Interviewer: Which surface of this Bacteroidota thioesterase does the minibinder cover? These are the sequences.

Target: MSRIKLSIPDHFDYLTQMKLRIYDMNYGSHMGNDSVLSIVHEARVRFLASINAEEKNFYGLLLLMADSAIVYKKEAFYGDLLEIKISVSEIYSHGFELFYLISNVSHNLEIARIKTGMVCCDPITRKINRLPKKFAQKFR

Starting binder: GLSPFTAVEDENGEVTVTVAGKEYKFSGTDEEKQARLREIYRDYLREYFPGAEPYIEELERRQ

Co-folded model of the target and the binder:
């Protein structure tokens, strides 16, 4: 994690929508940290599928979430329709960052900003591996 | 995989970091919080990601 302040990128590469479920609520009847990461994880899986990739088979490598950062703006509640926009916001030699913007569609409100640091690992050696060129070229 | 490094900033500006079953809480200026984050994250990457030194170097150069 290189920083906690999360600036919204100029453009997004993927968009998906999800209704906030009762399982996403915490004791205060609002979205909690575990729920945010679960929502973000689902959105990430959808994004990867849209480019014919999976976390366990990312161009033949393992794609791992090394870190995450969450900045809350507004609360979200059961039944809210959320929009999750994803940007490949930074590309590094051995990984990349995904930026997630969560908004409430019905109220046009920003709910949260999330960044996940993704790293590639060789499934045999278990070491951090260079990012596949095909991916880097697609999102340069 | 185990628990990843996770950082959360609340509405009062307090940062909570959870990593490897440990929790760190801190506040301060943005600069102070970023310095603390970099320190904890570097140690985490060195411990849990073999071969991470070139990646750590790149991350710190870009800051």
């Amino acid at each position: 994690m290189s920083r906690i302040k999360l600036s919204i990128p100029d453009h997004f590469d993927y968009l998906t929508q999800m209704k906030l479920r009762i399982y996403d609520m915490n004791y205060g009847s609002h979205m909690g940290n575990d729920s945010v990461l679960s929502i973000v994880h689902e959105a990430r899986v959808r994004f990867l599928a849209s480019i014919n990739a999976e976390e366990k088979n990312f161009y033949g490598l393992l794609l791992l979430m090394a870190d995450s950062a969450i900045v809350y703006k507004k609360e979200a509640f059961y039944g809210d329709l959320l929009e999750i926009k994803i940007s490949v916001s930074e590309i590094y030699s051995h990984g990349f960052e995904l930026f997630y913007l969560i908004s409430n569609v019905s109220h046009n409100l920003e709910i949260a900003r999330i960044k996940t640091g993704m790293v590639c690992c060789d499934p045999i050696t278990r070491k951090i591996n260079r990012l596949p060129k095909k991916f880097a070229q697609k999102f340069r | 995989g185990l628990s990843p490094f996770t950082a959360v900033e609340d509405e009062n500006g307090e940062v909570t970091v959870t990593v490897a079953g440990k929790e760190y809480k801190f506040s301060g200026t943005d600069e102070e919080k970023q310095a603390r984050l970099r320190e904890i994250y570097r140690d985490y990457l060195r411990e849990y990601f073999p071969g991470a030194e070139p990646y750590i170097e790149e991350l710190e150069r870009r800051q």

Designer: The binder's first strand pairs with the target strand running from A66 to I70. Its first helix lies by the target's N-terminus, a loop meets target K127 and I128, and its second helix covers target E90 to H94. Every structure and binding outcome here is a prediction, with no measurement behind it.

Interviewer: Binder Y55, in the second helix, rests against target Y92, H94 and V119. What does Y55H do?

Designer: It is predicted to bind more tightly and becomes the parent sequence. Histidine keeps the same neighbors, so the contacts don't explain the gain, though a smaller ring may fit more comfortably.

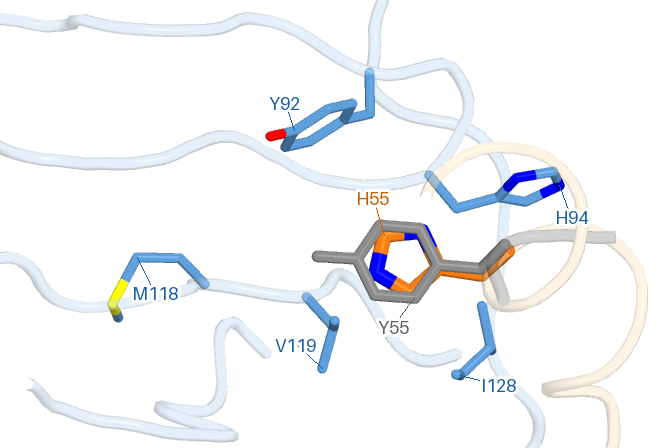
Y55H beside target Y92, H94 and V119, with the old side chain gray, the new one orange and target residues blue. Each close-up shows one of several predicted models, with close polar atoms joined by dashes; the description keeps to bonds found in a majority of the models.

Interviewer: Binder E58 touches target Y92 and S93, hydrogen bonding to the serine's side chain and backbone. What about E58Q?

Designer: Predicted affinity decreases, so glutamate stays. Glutamine preserves the hydrogen bonds but loses some packing against S93. A charged carboxylate may be the better acceptor here.

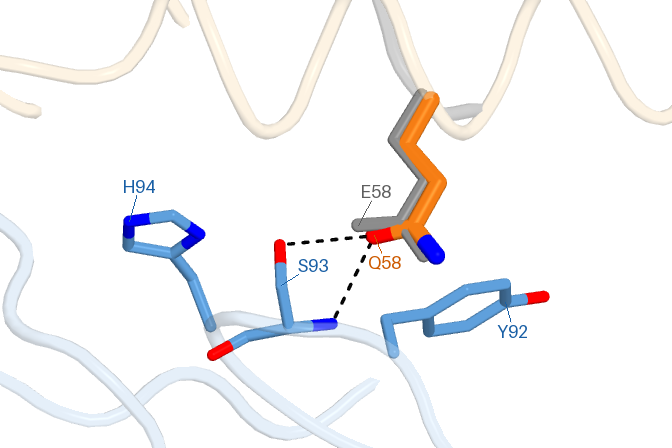
E58Q with target Y92, S93 and H94.

Interviewer: And L37I/E58L? That changes the same glutamate along with binder L37, which contacts target I4 from the first helix.

Designer: The modelled interaction gets much weaker, with no reliable placement of the binder. Leucine cannot make glutamate's hydrogen bonds, but this variant cannot separate the two mutations. Neither is kept.

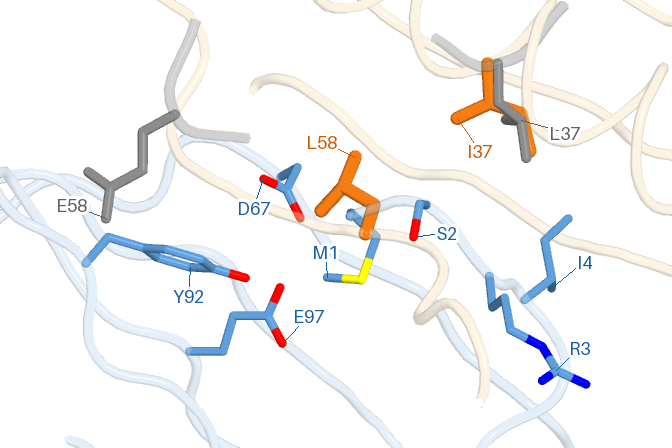
L37I/E58L laid onto the earlier design's pose, with target M1 to I4 and Y92.

Interviewer: E58M/L59Y replaces that glutamate and binder L59, which lies against target Y92. How does it fare?

Designer: It is expected to reduce affinity sharply and is dropped. The binding pose becomes uncertain. Lost hydrogen bonds, crowding by tyrosine, or both could be responsible.

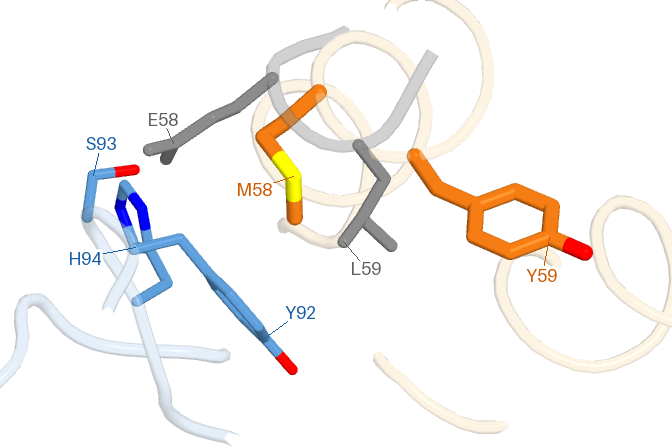
E58M/L59Y near target Y92, S93 and H94.

Interviewer: In the binder's loop, P50 touches target K127 and shares a backbone hydrogen bond with I128. What happens with P50M?

Designer: Predicted affinity falls steeply, so proline remains. Methionine still reaches K127, and binder Y41 gains a hydrogen bond to target M1, but the I128 bond disappears, as does binder H55's contact with target H94. Proline's rigidity probably holds the loop in position.

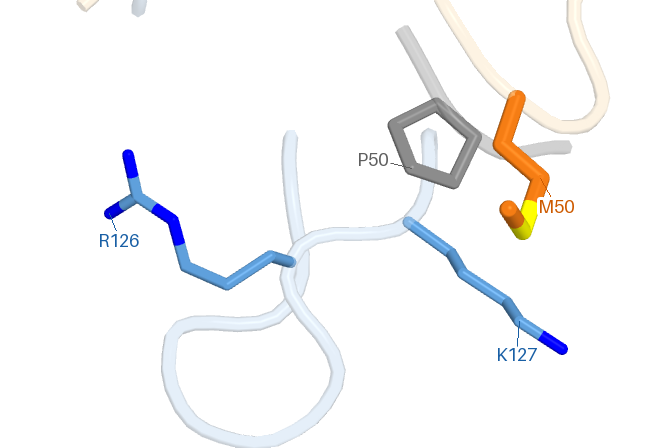
P50M with target R126 and K127.

Interviewer: Binder A52, in the second helix, only grazes target I128. What does A52T do?

Designer: It is predicted to be very harmful and is discarded. No dependable pose emerges. Threonine branches close to the backbone and suits helices less well than alanine, so it may distort this corner.

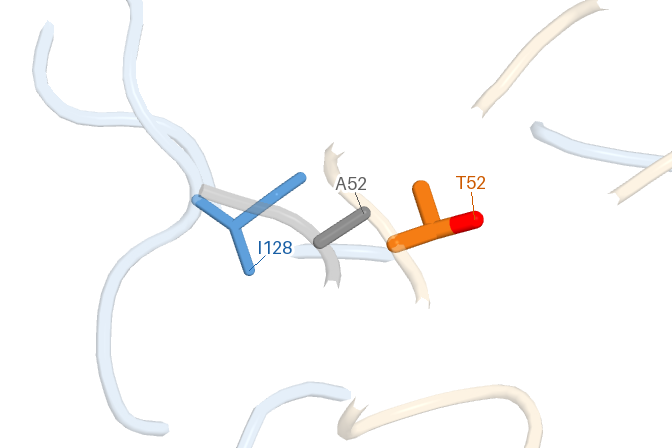
A52T beside target I128.

Interviewer: Binder E9, on the first strand, contacts target I4 in the parent sequence. What about E9Q?

Designer: Predicted affinity hardly moves, and the parent sequence stands. Glutamine still touches I4, and new contacts elsewhere with target M1 and S2 bring no clear benefit. The charge seems dispensable at this side-chain length.

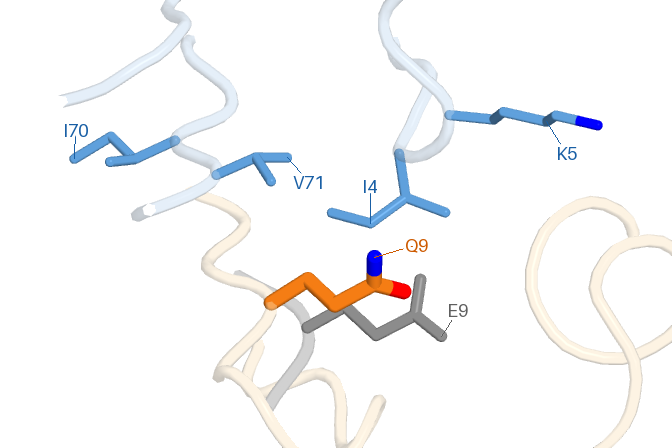
E9Q with target I4, K5, I70 and V71.

Interviewer: Binder V15 meets target I4 from the second strand. And V15M?

Designer: It is predicted to be harmless, though not enough of a gain to keep. Methionine touches the same isoleucine, and its extra length finds no new partner.

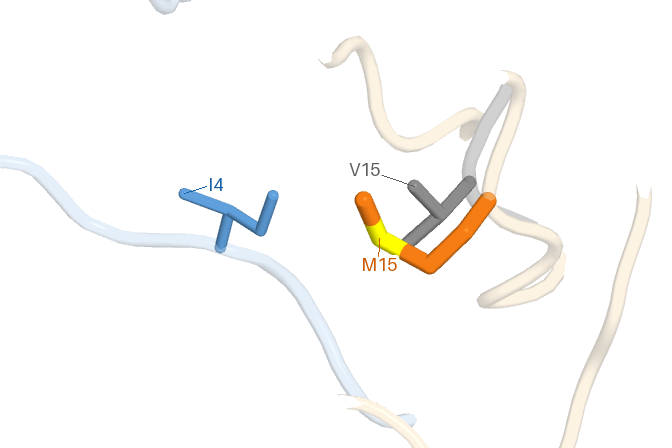
V15M beside target I4.

Interviewer: What about Q34T, where the binder's first helix brushes target S2 and R3?

Designer: The modelled interaction is about as strong as before, so glutamine stays. Threonine keeps only a faint contact with R3, suggesting this position contributes little.

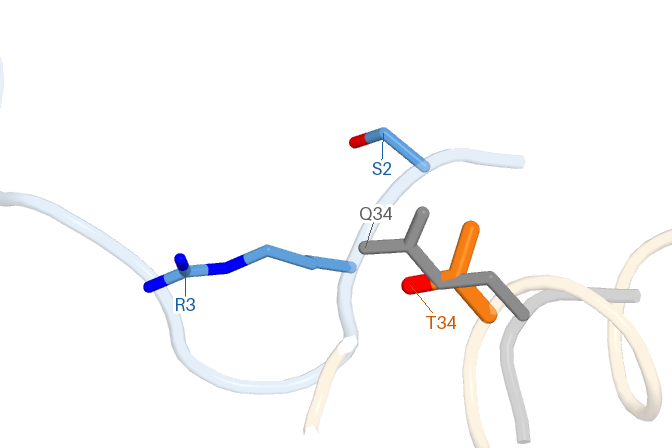
Q34T near target S2 and R3.

Interviewer: Binder V8 lightly contacts target I4, I70 and Y72. How does V8I compare?

Designer: It is expected to leave affinity essentially unchanged and is not adopted. Isoleucine trades a light touch on Y72 for one on target N33, apparently burying little more surface.

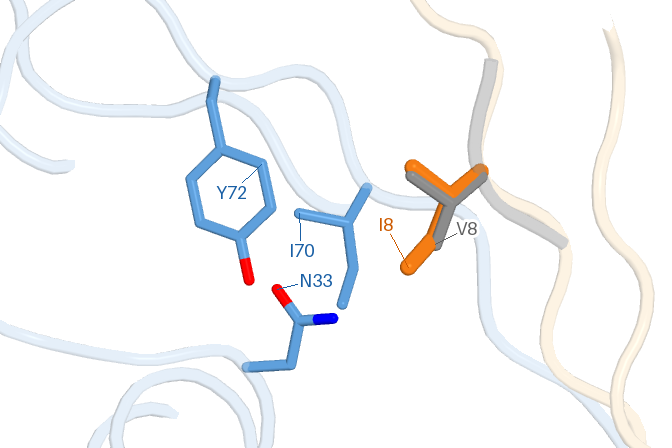
V8I with target N33, I70 and Y72.

Interviewer: What does E58L do alone, replacing the binder glutamate that hydrogen bonds to target S93?

Designer: It is predicted to bind far more weakly, with no trustworthy pose, and is dropped. This mutation alone could therefore account for the L37I/E58L result. Taken together, the variants suggest that position 58 needs a hydrogen-bonding side chain, preferably charged.

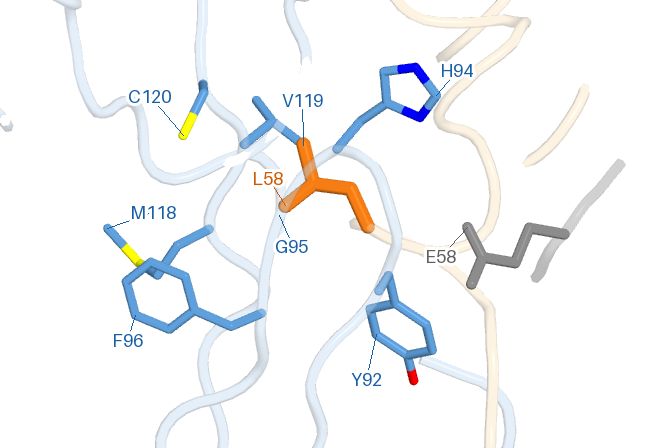
E58L laid onto the earlier design's pose, with target Y92, H94 and V119.

Interviewer: Binder F5 pairs through its backbone with target A66 and S68, and leans on D67. What about F5H?

Designer: The modelled interaction gets weaker, so it is not kept. Histidine retains the S68 bond and D67 contact but loses the A66 bond. Binder Y41 and Y44 also lose hydrogen bonds, to target D67 and A66 respectively, despite some added packing nearby. A polar ring may unsettle the strand pairing.

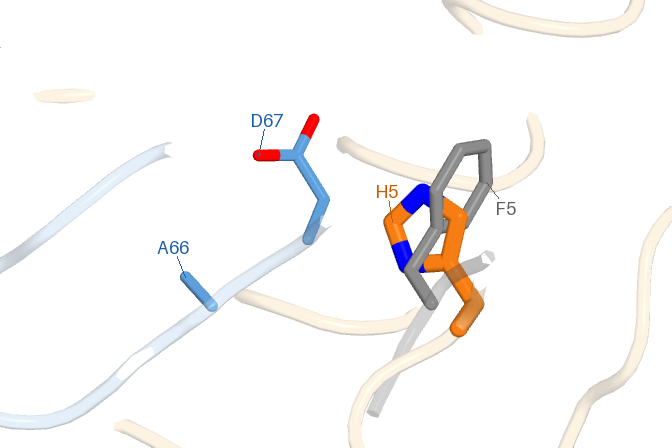
F5H with target A66 and D67.

Interviewer: Binder T6 hydrogen bonds to target S68, while A7 pairs through its backbone with S68 and I70. What does T6I/A7W do?

Designer: Predicted affinity increases, making this the parent sequence. Isoleucine gives up the hydrogen bond and reaches the target's L37. Tryptophan preserves the pairing and covers target A69. Added hydrophobic burial probably helps, but neither mutation can be credited separately.

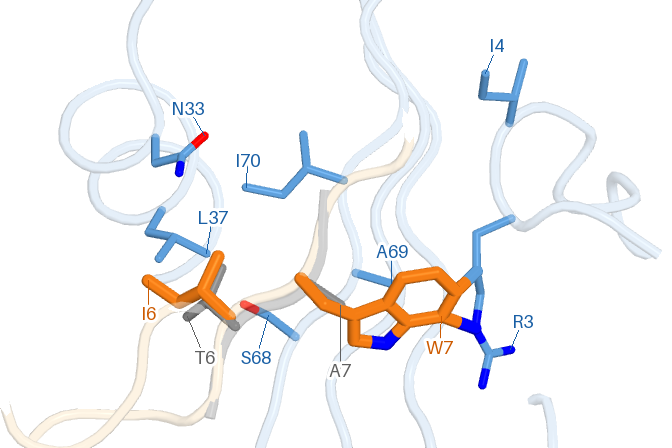
T6I/A7W with target L37, S68, A69 and I70.

Interviewer: Binder G51, in the loop, just skims target I128. And G51D?

Designer: It is expected to reduce affinity greatly, so glycine stays. Aspartate contacts target K127 instead, but no salt bridge appears. The loop may need a backbone shape that glycine adopts more easily.

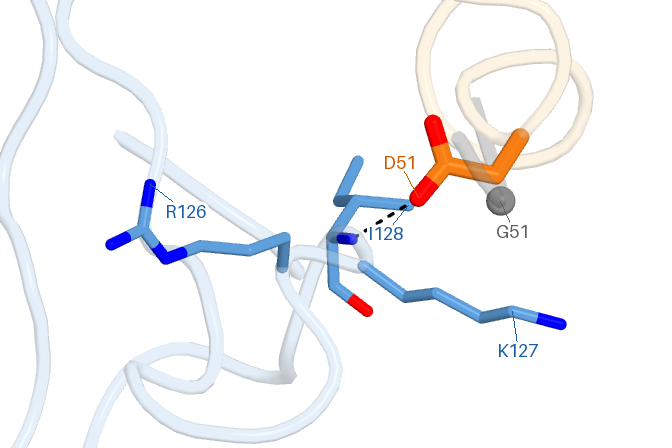
G51D near target R126, K127 and I128.

Interviewer: What happens with L59E, at the binder leucine lying against target Y92?

Designer: The modelled interaction weakens drastically, and the binder has no well-defined position. Putting a charge against the aromatic ring probably spoils a hydrophobic contact. Leucine is retained.

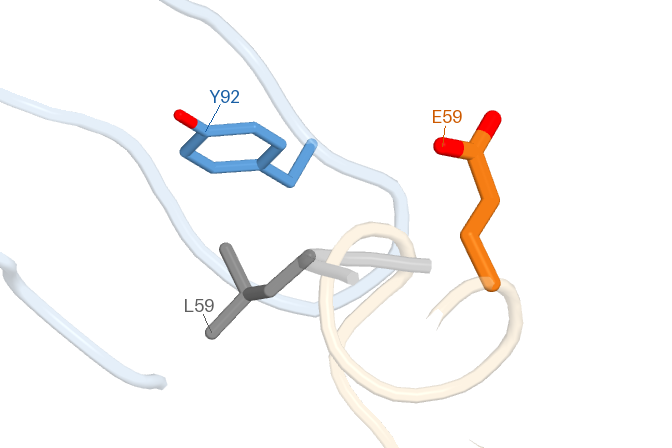
L59E laid onto the earlier design's pose, beside target Y92.

Interviewer: Back at binder F5, with its backbone bonds to target A66 and S68 and its contact with D67, what does F5M do?

Designer: It is expected to enhance affinity and joins the parent sequence. Methionine keeps all those contacts, although binder Y44 loses its bond to target A66 and H55 loses touch with target V119. The contacts don't account for the gain, but a flexible nonpolar chain may fit better than either ring.

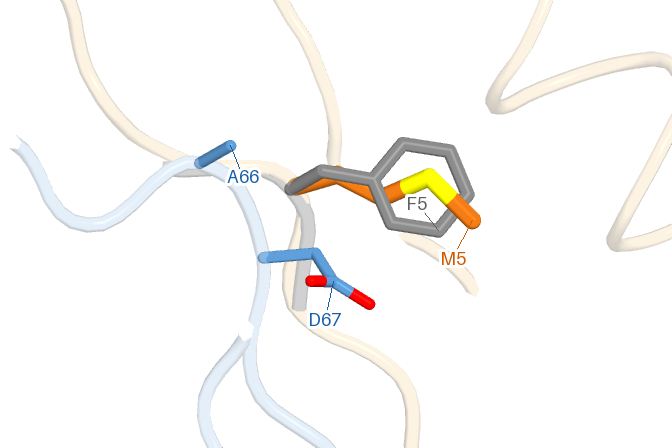
F5M with target A66 and D67.

Interviewer: Binder F49 sits against target A66, V119 and I128. What about F49Y?

Designer: Predicted affinity stays about level, and phenylalanine remains. Tyrosine meets the same residues, so the ring seems to do the work, with the hydroxyl merely tolerated.

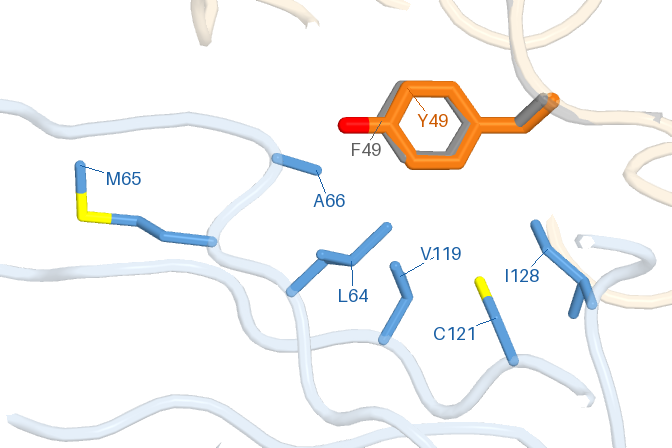
F49Y among target A66, V119 and I128.

Interviewer: How does G51D fare now that the parent sequence carries M5? The glycine still has its faint contact with target I128.

Designer: It is predicted to bind more weakly and is dropped again, though the loss is smaller. Aspartate contacts K127, and binder P50 reaches target R126, but that apparently doesn't make up for replacing glycine.

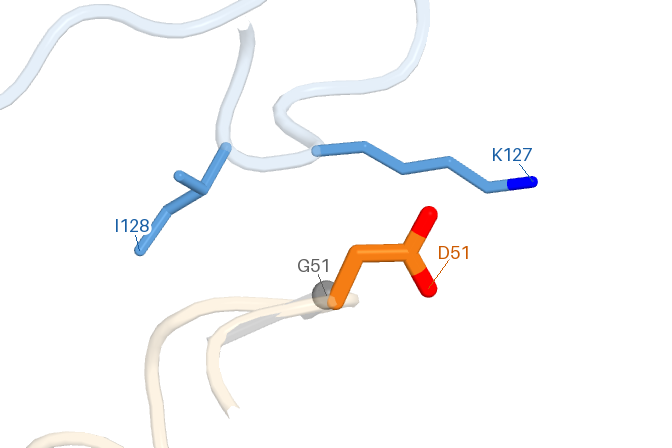
G51D with target K127 and I128.

Interviewer: And E9D, at the binder glutamate touching target I4?

Designer: The modelled interaction gets stronger, and the mutation is kept. Aspartate contacts target R3 and I4, hydrogen bonding to the I4 backbone, while the backbones of binder D9 and D10 bond to R3. Since glutamine changed little, the shorter reach probably matters, letting the target's N-terminus settle closer.

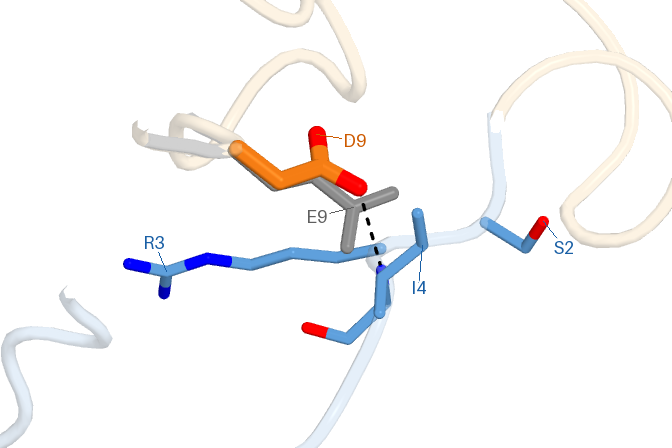
E9D with target S2, R3 and I4.

Interviewer: Which design comes out best overall?

Designer: The one carrying F5M/T6I/A7W/E9D/Y55H. It is predicted to bind far more tightly than the starting binder, with a confidently modelled interface.

Final binder: GLSPMIWVDDENGEVTVTVAGKEYKFSGTDEEKQARLREIYRDYLREYFPGAEPHIEELERRQ

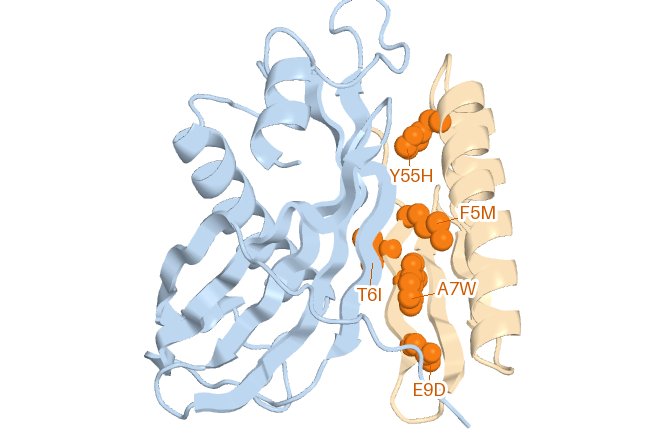
The final complex, with the target pale blue, the binder pale orange and the side chains that differ from the start as orange spheres.

Interviewer: So what does this target want from a binder?

Designer: The predictions favor a strand paired with target A66, S68 and I70, carrying flexible, nonpolar methionine at binder position 5, hydrophobic isoleucine and tryptophan together at 6 and 7, and a short aspartate at 9 for the target's N-terminus. Binder Y41 bonds to target D67, and either phenylalanine or tyrosine at 49 covers target A66, V119 and I128.

Around target Y92, they favor histidine at binder position 55, glutamate at 58 to bond with target S93, and leucine at 59, with binder R62 forming a salt bridge to target E90. Binder positions 8, 15 and 34 tolerate the substitutions tried. The predictions argue against histidine at 5, a nonpolar residue at 58, a negative charge at 59, and disturbing the binder's P50, G51 and A52 beside target I128.